User: The target is a DsrH-like protein from Archaea.

Target sequence: MNGGELLDDSENTTRDVFLLTKPPKSDRAKICLRLAALSKNAILYLAGDGVYNLLGDAIEALPSARIFACKEDLEARGVQPGRIAETHCDFYDILVEEMMLDGNRIYTF

Starting binder: MSFFDFFDEEELEEFGEENRELAKEMEEKVKSGDSGSKRKVKEKYREIDEKKDKFLEELIKKVPDTEDLRELLNKVSFASAQSYILVKKLR

Here is the predicted structure of the unmutated complex.
């Protein structure tokens, strides 16, 4: 654990990692996006039905958050990521690495 | 008033422990390859996921401060994320 290590100005606090697995009409999606929008250092991972959130307006409330979407889940549902989400074939490996970084906090929906 | 006045810490810890036990059980079942065990793990995940709906509904109603809400969610989310990832691997 490197909890005592000082970070530079861009990384001197925790990073908030949000995993969203539910579609936009759900309460889980609504609160997830609200909390992500209020986070200063948010990364949003869209998996499962969570990729449908790319079709709604609510995700536009996250102007500074990075958004990752599972390529397999996008293809299975016919959802295009547009310019707002990054897609990767290693989505879950990237997510696990992010969850394991010291100082990061995870919020699953 | 404290947001903990609305929520039983023991109940939160029990839910967190359920998620951690599920993640450990799922990891063992993925390694074993037994199809019957895989079905039971997926069913247990669904049950815990339904519990999470009720749990989140209670948290949102009872914990008005967003940072306090994030803190409570973080206590259970690592194992919850692990469980989701493992379910995706079980097919």

Reply: All structures and binding outcomes here are predicted by a model, not measured.

User: Take the starting binder as the template. In helix 2, its Lys52 lies against target Arg28 and Thr108; in helix 3, its Tyr84 contacts target Thr21, Ala47, Gly48 and Tyr92. Which way would K52Y/Y84F move binding?

Reply: Upward, the model predicts, so this becomes the template. Tyr52 keeps a hydrogen bond to the target's Thr108 backbone without placing a positive charge beside Arg28, which may help. Phe84 retains the ring packing but loses a hydrogen bond to target Gly48. Neither substitution can be credited alone.

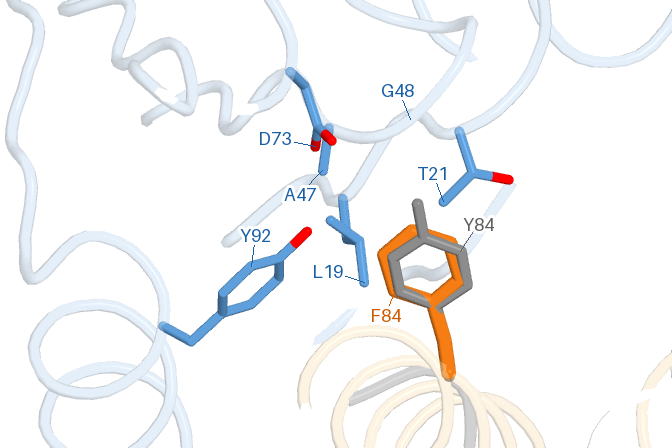
Y84F near target Thr21, Ala47, Gly48 and Tyr92, with the old side chain gray, the new one orange and target residues blue. These views use one predicted model apiece and draw its polar contacts as dashes; the description keeps to bonds found in a majority of the models.

User: Binder Arg70, in helix 3, pairs with target Asp16 and rests on Leu35 and Tyr107. How does R70E/F84N, which also replaces that ring, compare with the template?

Reply: It falls far short in predicted affinity, with no reliable binding arrangement. Glu70 may repel the target's Asp16, while Asn84 gives up the aromatic surface.

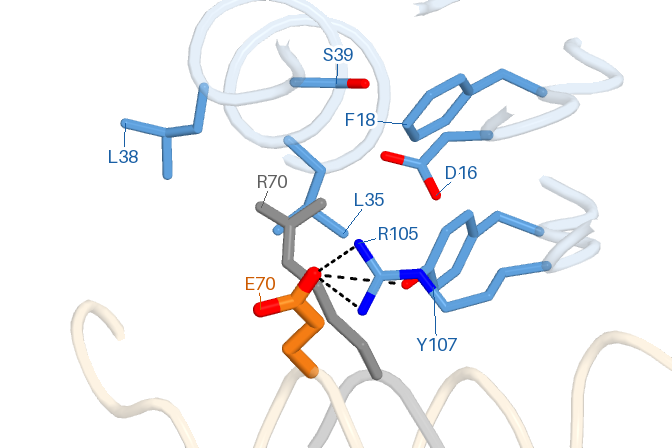
R70E near target Asp16, Leu35 and Tyr107.

User: Besides Arg70, binder helix 3 has Glu67 paired with target Arg105, and Leu73 against target Tyr107. Rate E67V/R70N/L73N: helps, hurts or neutral?

Reply: It hurts predicted binding badly, and the model cannot place the binder with confidence. Losing two salt bridges and putting short polar groups against a hydrophobic surface could both contribute.

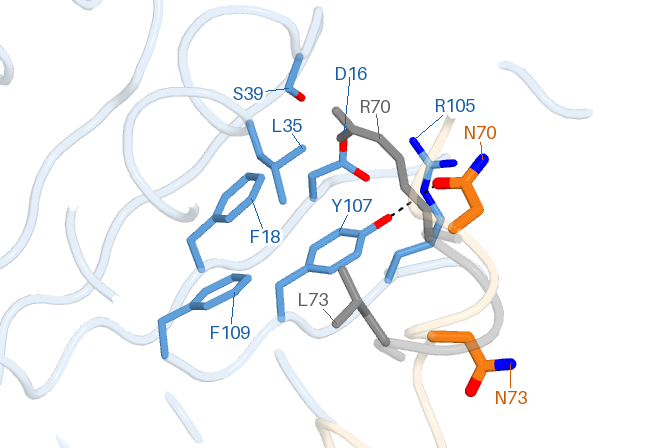
R70N/L73N near target Leu35, Tyr107 and Phe109.

User: Binder Glu71 only grazes target Arg105, while Arg70 holds target Asp16. Is binding better after R70L/E71K?

Reply: Not better; it is predicted to be about unchanged, so the template stays. Leu70 packs against target Phe18, Leu35 and Tyr107, perhaps offsetting the lost salt bridge. Lys71 remains peripheral.

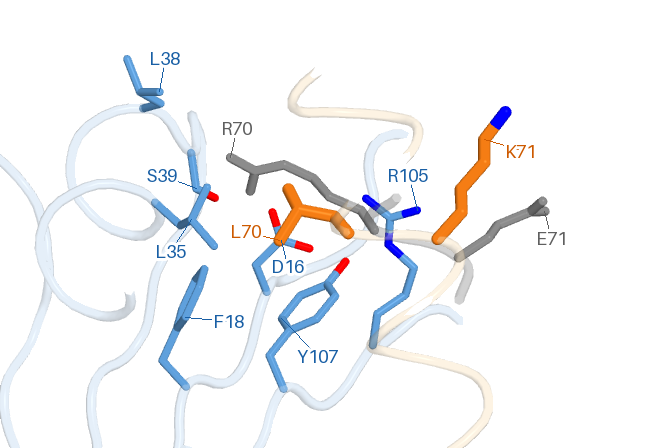
R70L/E71K near target Phe18, Leu35, Arg105 and Tyr107.

User: Binder Ile48, in helix 2, has no lasting target contact, and Lys88, in helix 3, meets target Asp73 and Tyr92. Changing Arg70 too, is I48Y/R70M/K88R a better binder?

Reply: Yes, it is the better predicted binder and the new template. Met70 lies across target Phe18, Leu35 and Tyr107. Arg88 keeps the salt bridge to target Asp73 and adds a hydrogen bond to Tyr92, while Tyr48 makes no steady contact. Leucine at 70 reached the same residues without a gain, so methionine need not be the cause.

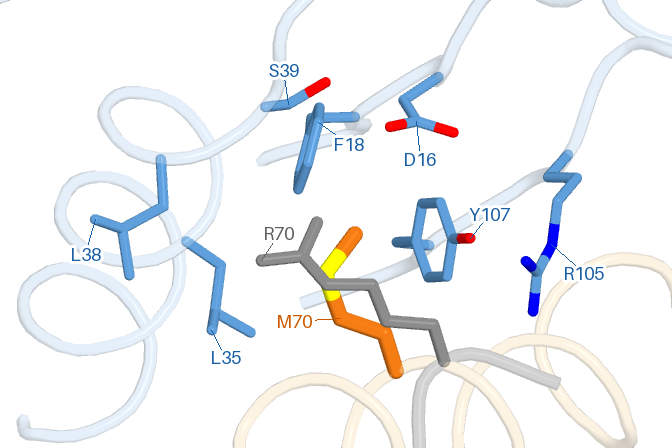
R70M near target Phe18, Leu35 and Tyr107.

User: In binder helix 3, Ser77 hydrogen-bonds to the target backbone at Ile106 and Thr108, and Ala81 touches target Met99. Does S77V/A81I strengthen binding?

Reply: No, predicted binding gets much weaker, and no trustworthy complex emerges. Valine lacks the hydroxyl, and both branched side chains may hold the helix away from the target's strand.

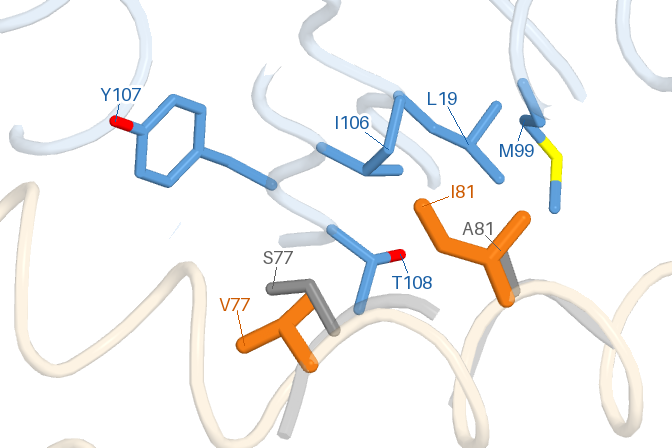
S77V/A81I near target Met99, Ile106 and Thr108.

User: Binder Tyr52 binds target Thr108, Thr66 in helix 3 skims target Leu35 and Leu38, and Asn74 hydrogen-bonds to the target's Ile106 backbone. Where would Y52D/T66E/N74Q take binding?

Reply: Downward, by prediction. Glu66 gains a salt bridge to target Arg34, but Asp52 and Gln74 lose their hydrogen bonds to the target backbone, which plausibly matters more.

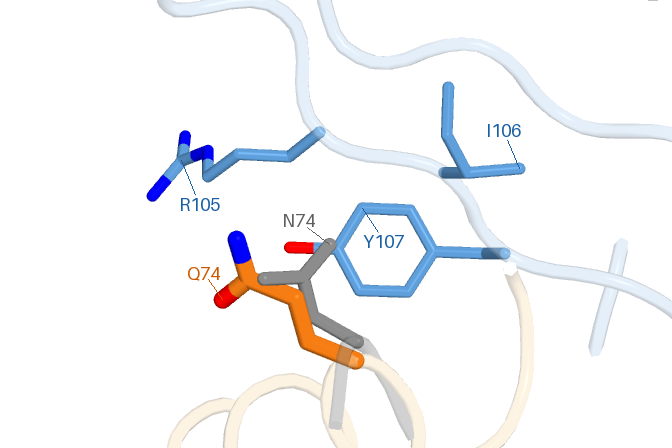
N74Q near target Arg105, Ile106 and Tyr107.

User: How does Y52H/F84N compare, changing the binder's rings at target Thr108 and at Thr21, Ala47 and Tyr92?

Reply: Its computed affinity falls well below the template's. His52 hardly reaches the target, and Asn84 contacts only target Leu19. Both variants containing F84N fare poorly, suggesting this site prefers a large nonpolar ring.

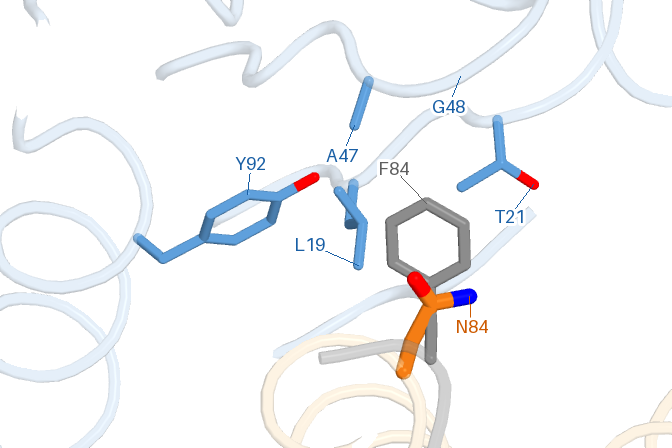
F84N near target Leu19, Thr21, Ala47 and Tyr92.

User: Binder Thr66 brushes target Leu35 and Leu38, and Phe84 sits against target Tyr92. How would you rate T66F/F84Y?

Reply: It hurts, according to the model. Phe66 packs against both target leucines and Ser39, and Tyr84 regains its hydrogen bond to target Gly48. These added contacts do not explain the decline.

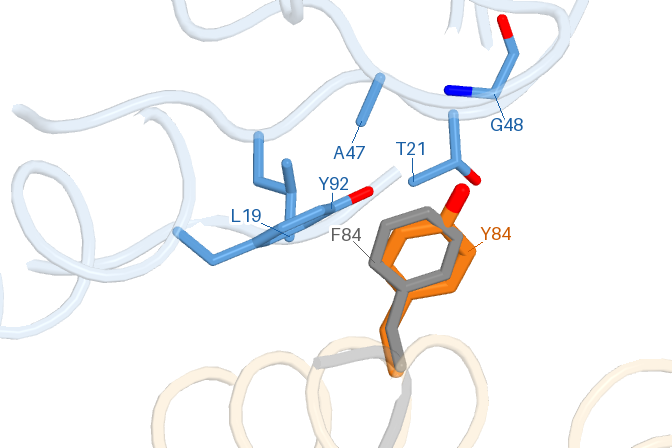
F84Y near target Thr21, Gly48 and Tyr92.

User: Binder Asp49, in helix 2, pairs with target Lys22 and Arg28, and Ala81 meets target Met99. Is binding better after D49N/A81L?

Reply: No, it is predicted to be far worse. Neutral Asn49 loses both salt bridges. Leu81 reaches target Leu19, Leu95, Met99 and Ile106, but its bulk may disturb the helix's fit.

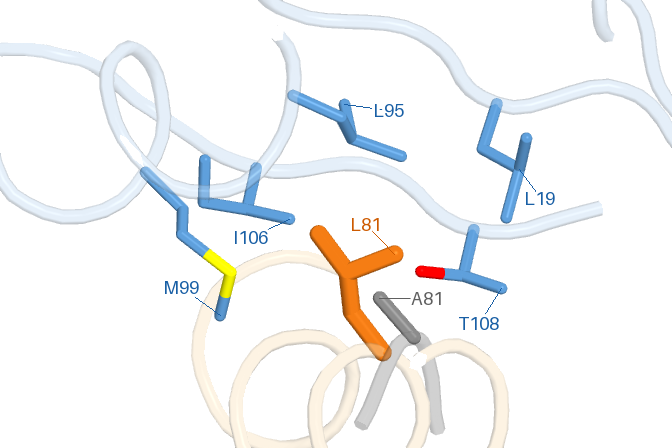
A81L near target Leu19, Leu95, Met99 and Ile106.

User: Binder Asp53, in helix 2, pairs with target Arg28, and the terminal Arg91 with target Glu72. Is D53T/R91N a better binder?

Reply: No, it is predicted to be on par, and the template is kept. Thr53 still hydrogen-bonds to target Arg28, while Asn91 loses contact. Both salt bridges appear dispensable.

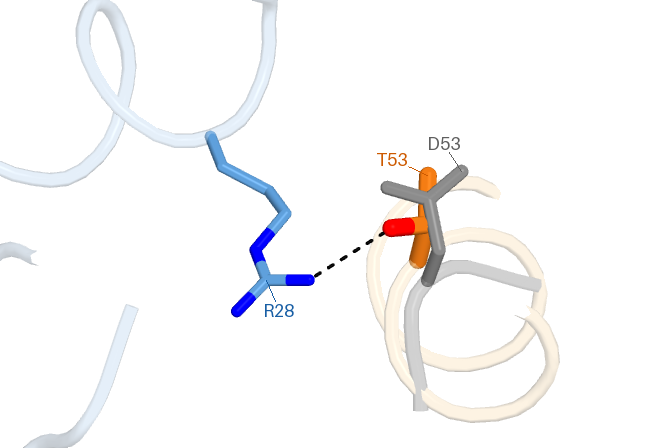
D53T beside target Arg28.

User: Binder Leu56, in helix 2, leans on target Arg28, and Asn74 binds the target's Ile106 backbone. Does L56S/N74Q strengthen binding?

Reply: No, modelled binding gets weaker. Ser56 scarcely reaches target Arg28, and Gln74 again misses the backbone hydrogen bond, possibly because it is one carbon too long.

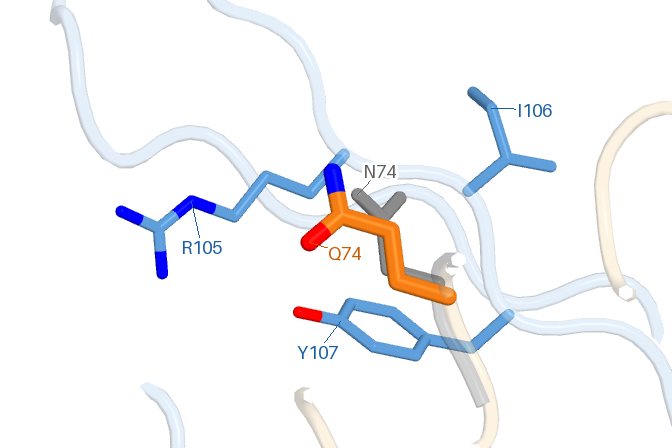
N74Q beside target Arg105, Ile106 and Tyr107.

User: With binder Leu56 on target Arg28 and Thr66 just reaching target Leu35 and Leu38, which way would L56I/T66V move binding?

Reply: Upward in the prediction, making this the template. Ile56 packs against target Phe109 as well as Arg28, and Val66 settles onto target Leu38. These modest changes probably improve the hydrophobic fit.

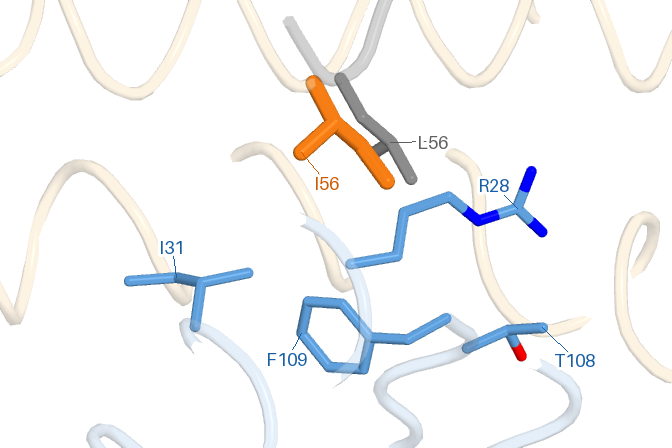
L56I near target Arg28 and Phe109.

User: In binder helix 3, Leu69 rests on target Leu35, while Lys89 has no steady partner. How does L69E/K89H compare?

Reply: It falls short of the template's predicted affinity. Neither new residue holds the target, and a carboxylate is likely a poor match for the target's Leu35.

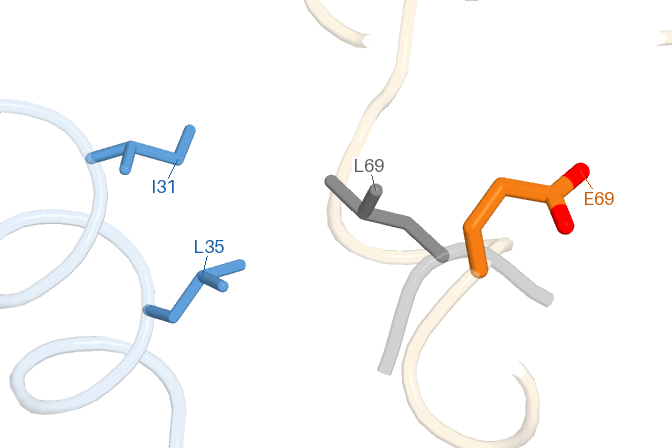
L69E near target Ile31 and Leu35.

User: Binder Lys29, in helix 1, makes no lasting target contact. Does K29F/L69E, again changing the partner of target Leu35, help or hurt?

Reply: It hurts predicted binding. Phe29 stays off the interface and Glu69 disengages. Binder Val66 also loses target Leu38, and Ser77 its hydrogen bond to target Ile106, suggesting the helix shifts.

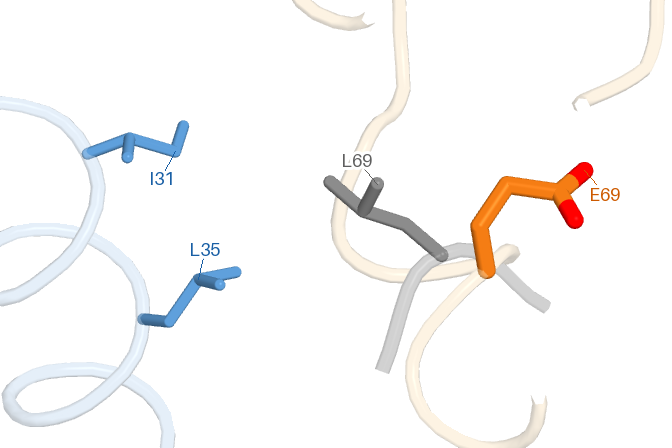
L69E beside target Ile31 and Leu35.

User: Binder Ser37, in helix 2, also lacks a target partner. Is binding better after S37M/L69E?

Reply: No, the prediction is much worse. Neither Met37 nor Glu69 engages the target, and the same Val66 and Ser77 contacts disappear. The contacts leave the larger drop unexplained.

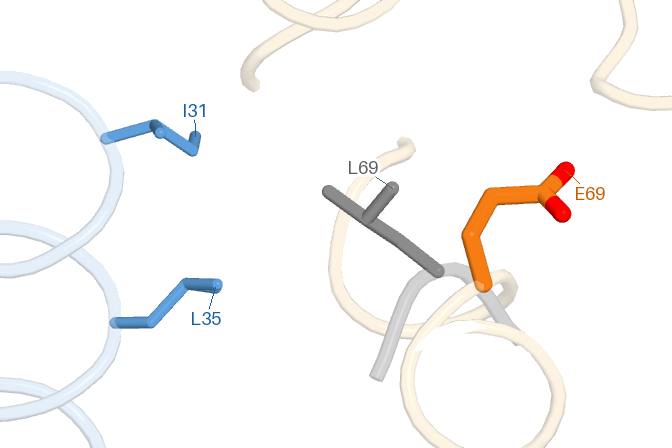
L69E with target Ile31 and Leu35.

User: Binder Glu57, in helix 2, has no steady target contact either. Is E57H/L69E a better binder?

Reply: No, it is a poorer one in the model. His57 touches target Asp27, but Glu69 again loses target Leu35. L69E accompanies a decline with four different partners, making it the likely common cause.

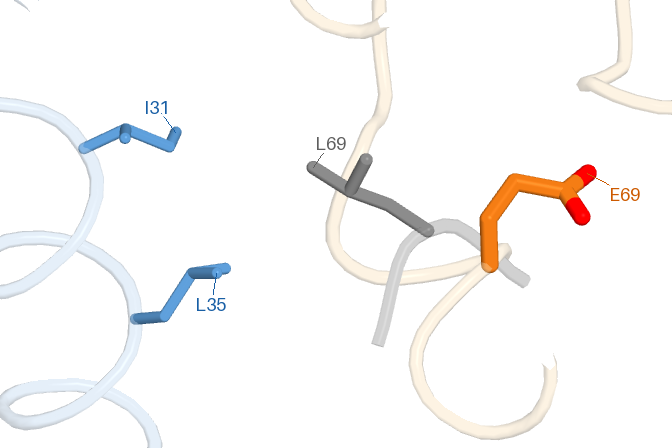
L69E alongside target Ile31 and Leu35.

User: Binder Tyr52 binds target Thr108, and Arg88 binds target Asp73 and Tyr92. Does Y52L/R88F strengthen binding?

Reply: No, expected binding weakens sharply. Leu52 rests on target Arg28 instead, and Phe88 only packs against target Tyr92. Losing a salt bridge and two hydrogen bonds is the likely cost.

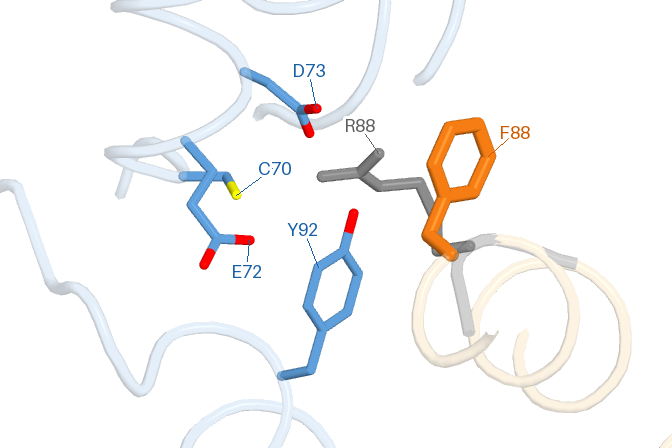
R88F near target Asp73 and Tyr92.

User: Binder Met70 covers target Phe18, Leu35 and Tyr107, and Ser77 bonds to the target's backbone. Where would M70E/S77A send binding?

Reply: Steeply downward, by prediction, leaving the binder's placement uncertain. Glu70 would bring charge to a hydrophobic patch. Ala77 is small but has no hydroxyl, so size alone may not suffice there.

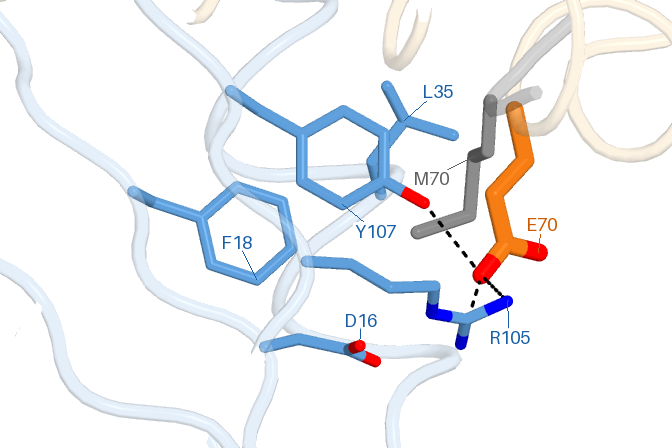
M70E near target Phe18, Leu35 and Tyr107.

User: Which design is best overall, and what does this target want?

Reply: The best carries I48Y/K52Y/L56I/T66V/R70M/Y84F/K88R. It is predicted to bind far better than the start, with a confidently modelled interface.

Final binder: MSFFDFFDEEELEEFGEENRELAKEMEEKVKSGDSGSKRKVKEKYREYDEKYDKFIEELIKKVPDVEDLMELLNKVSFASAQSFILVRKLR

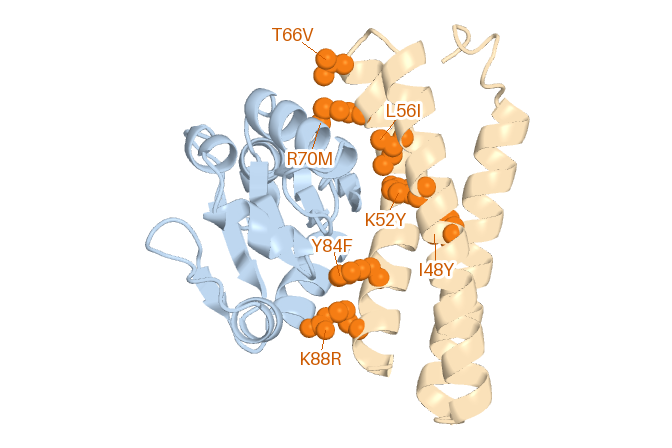
The final complex, with the target pale blue, the binder pale orange and the changed side chains as orange spheres.

Most variants change several residues, so individual preferences are inferences. The predictions favor binder helix 3 carrying most of the interface, with nonpolar Val66, Leu69, Met70 and Leu73 covering target Leu38, Leu35, Phe18, Tyr107 and Phe109. Short polar Asn74 and Ser77 bond to the target's strand backbone, beside a small Ala81. Binder Phe78, Phe84 and Ile85 supply hydrophobic packing around target Met99 and Tyr92, and Arg88 pairs with target Asp73.

In binder helix 2, they favor acidic Asp49 facing target Lys22 and Arg28, Tyr52 at target Thr108, and hydrophobic Ile56 against target Phe109.

They disfavor glutamate at binder positions 69 and 70, glutamine at 74, losing the hydroxyl at 77, bulk at 81, asparagine at 84, and replacing Tyr52 or the charges at 49 and 88.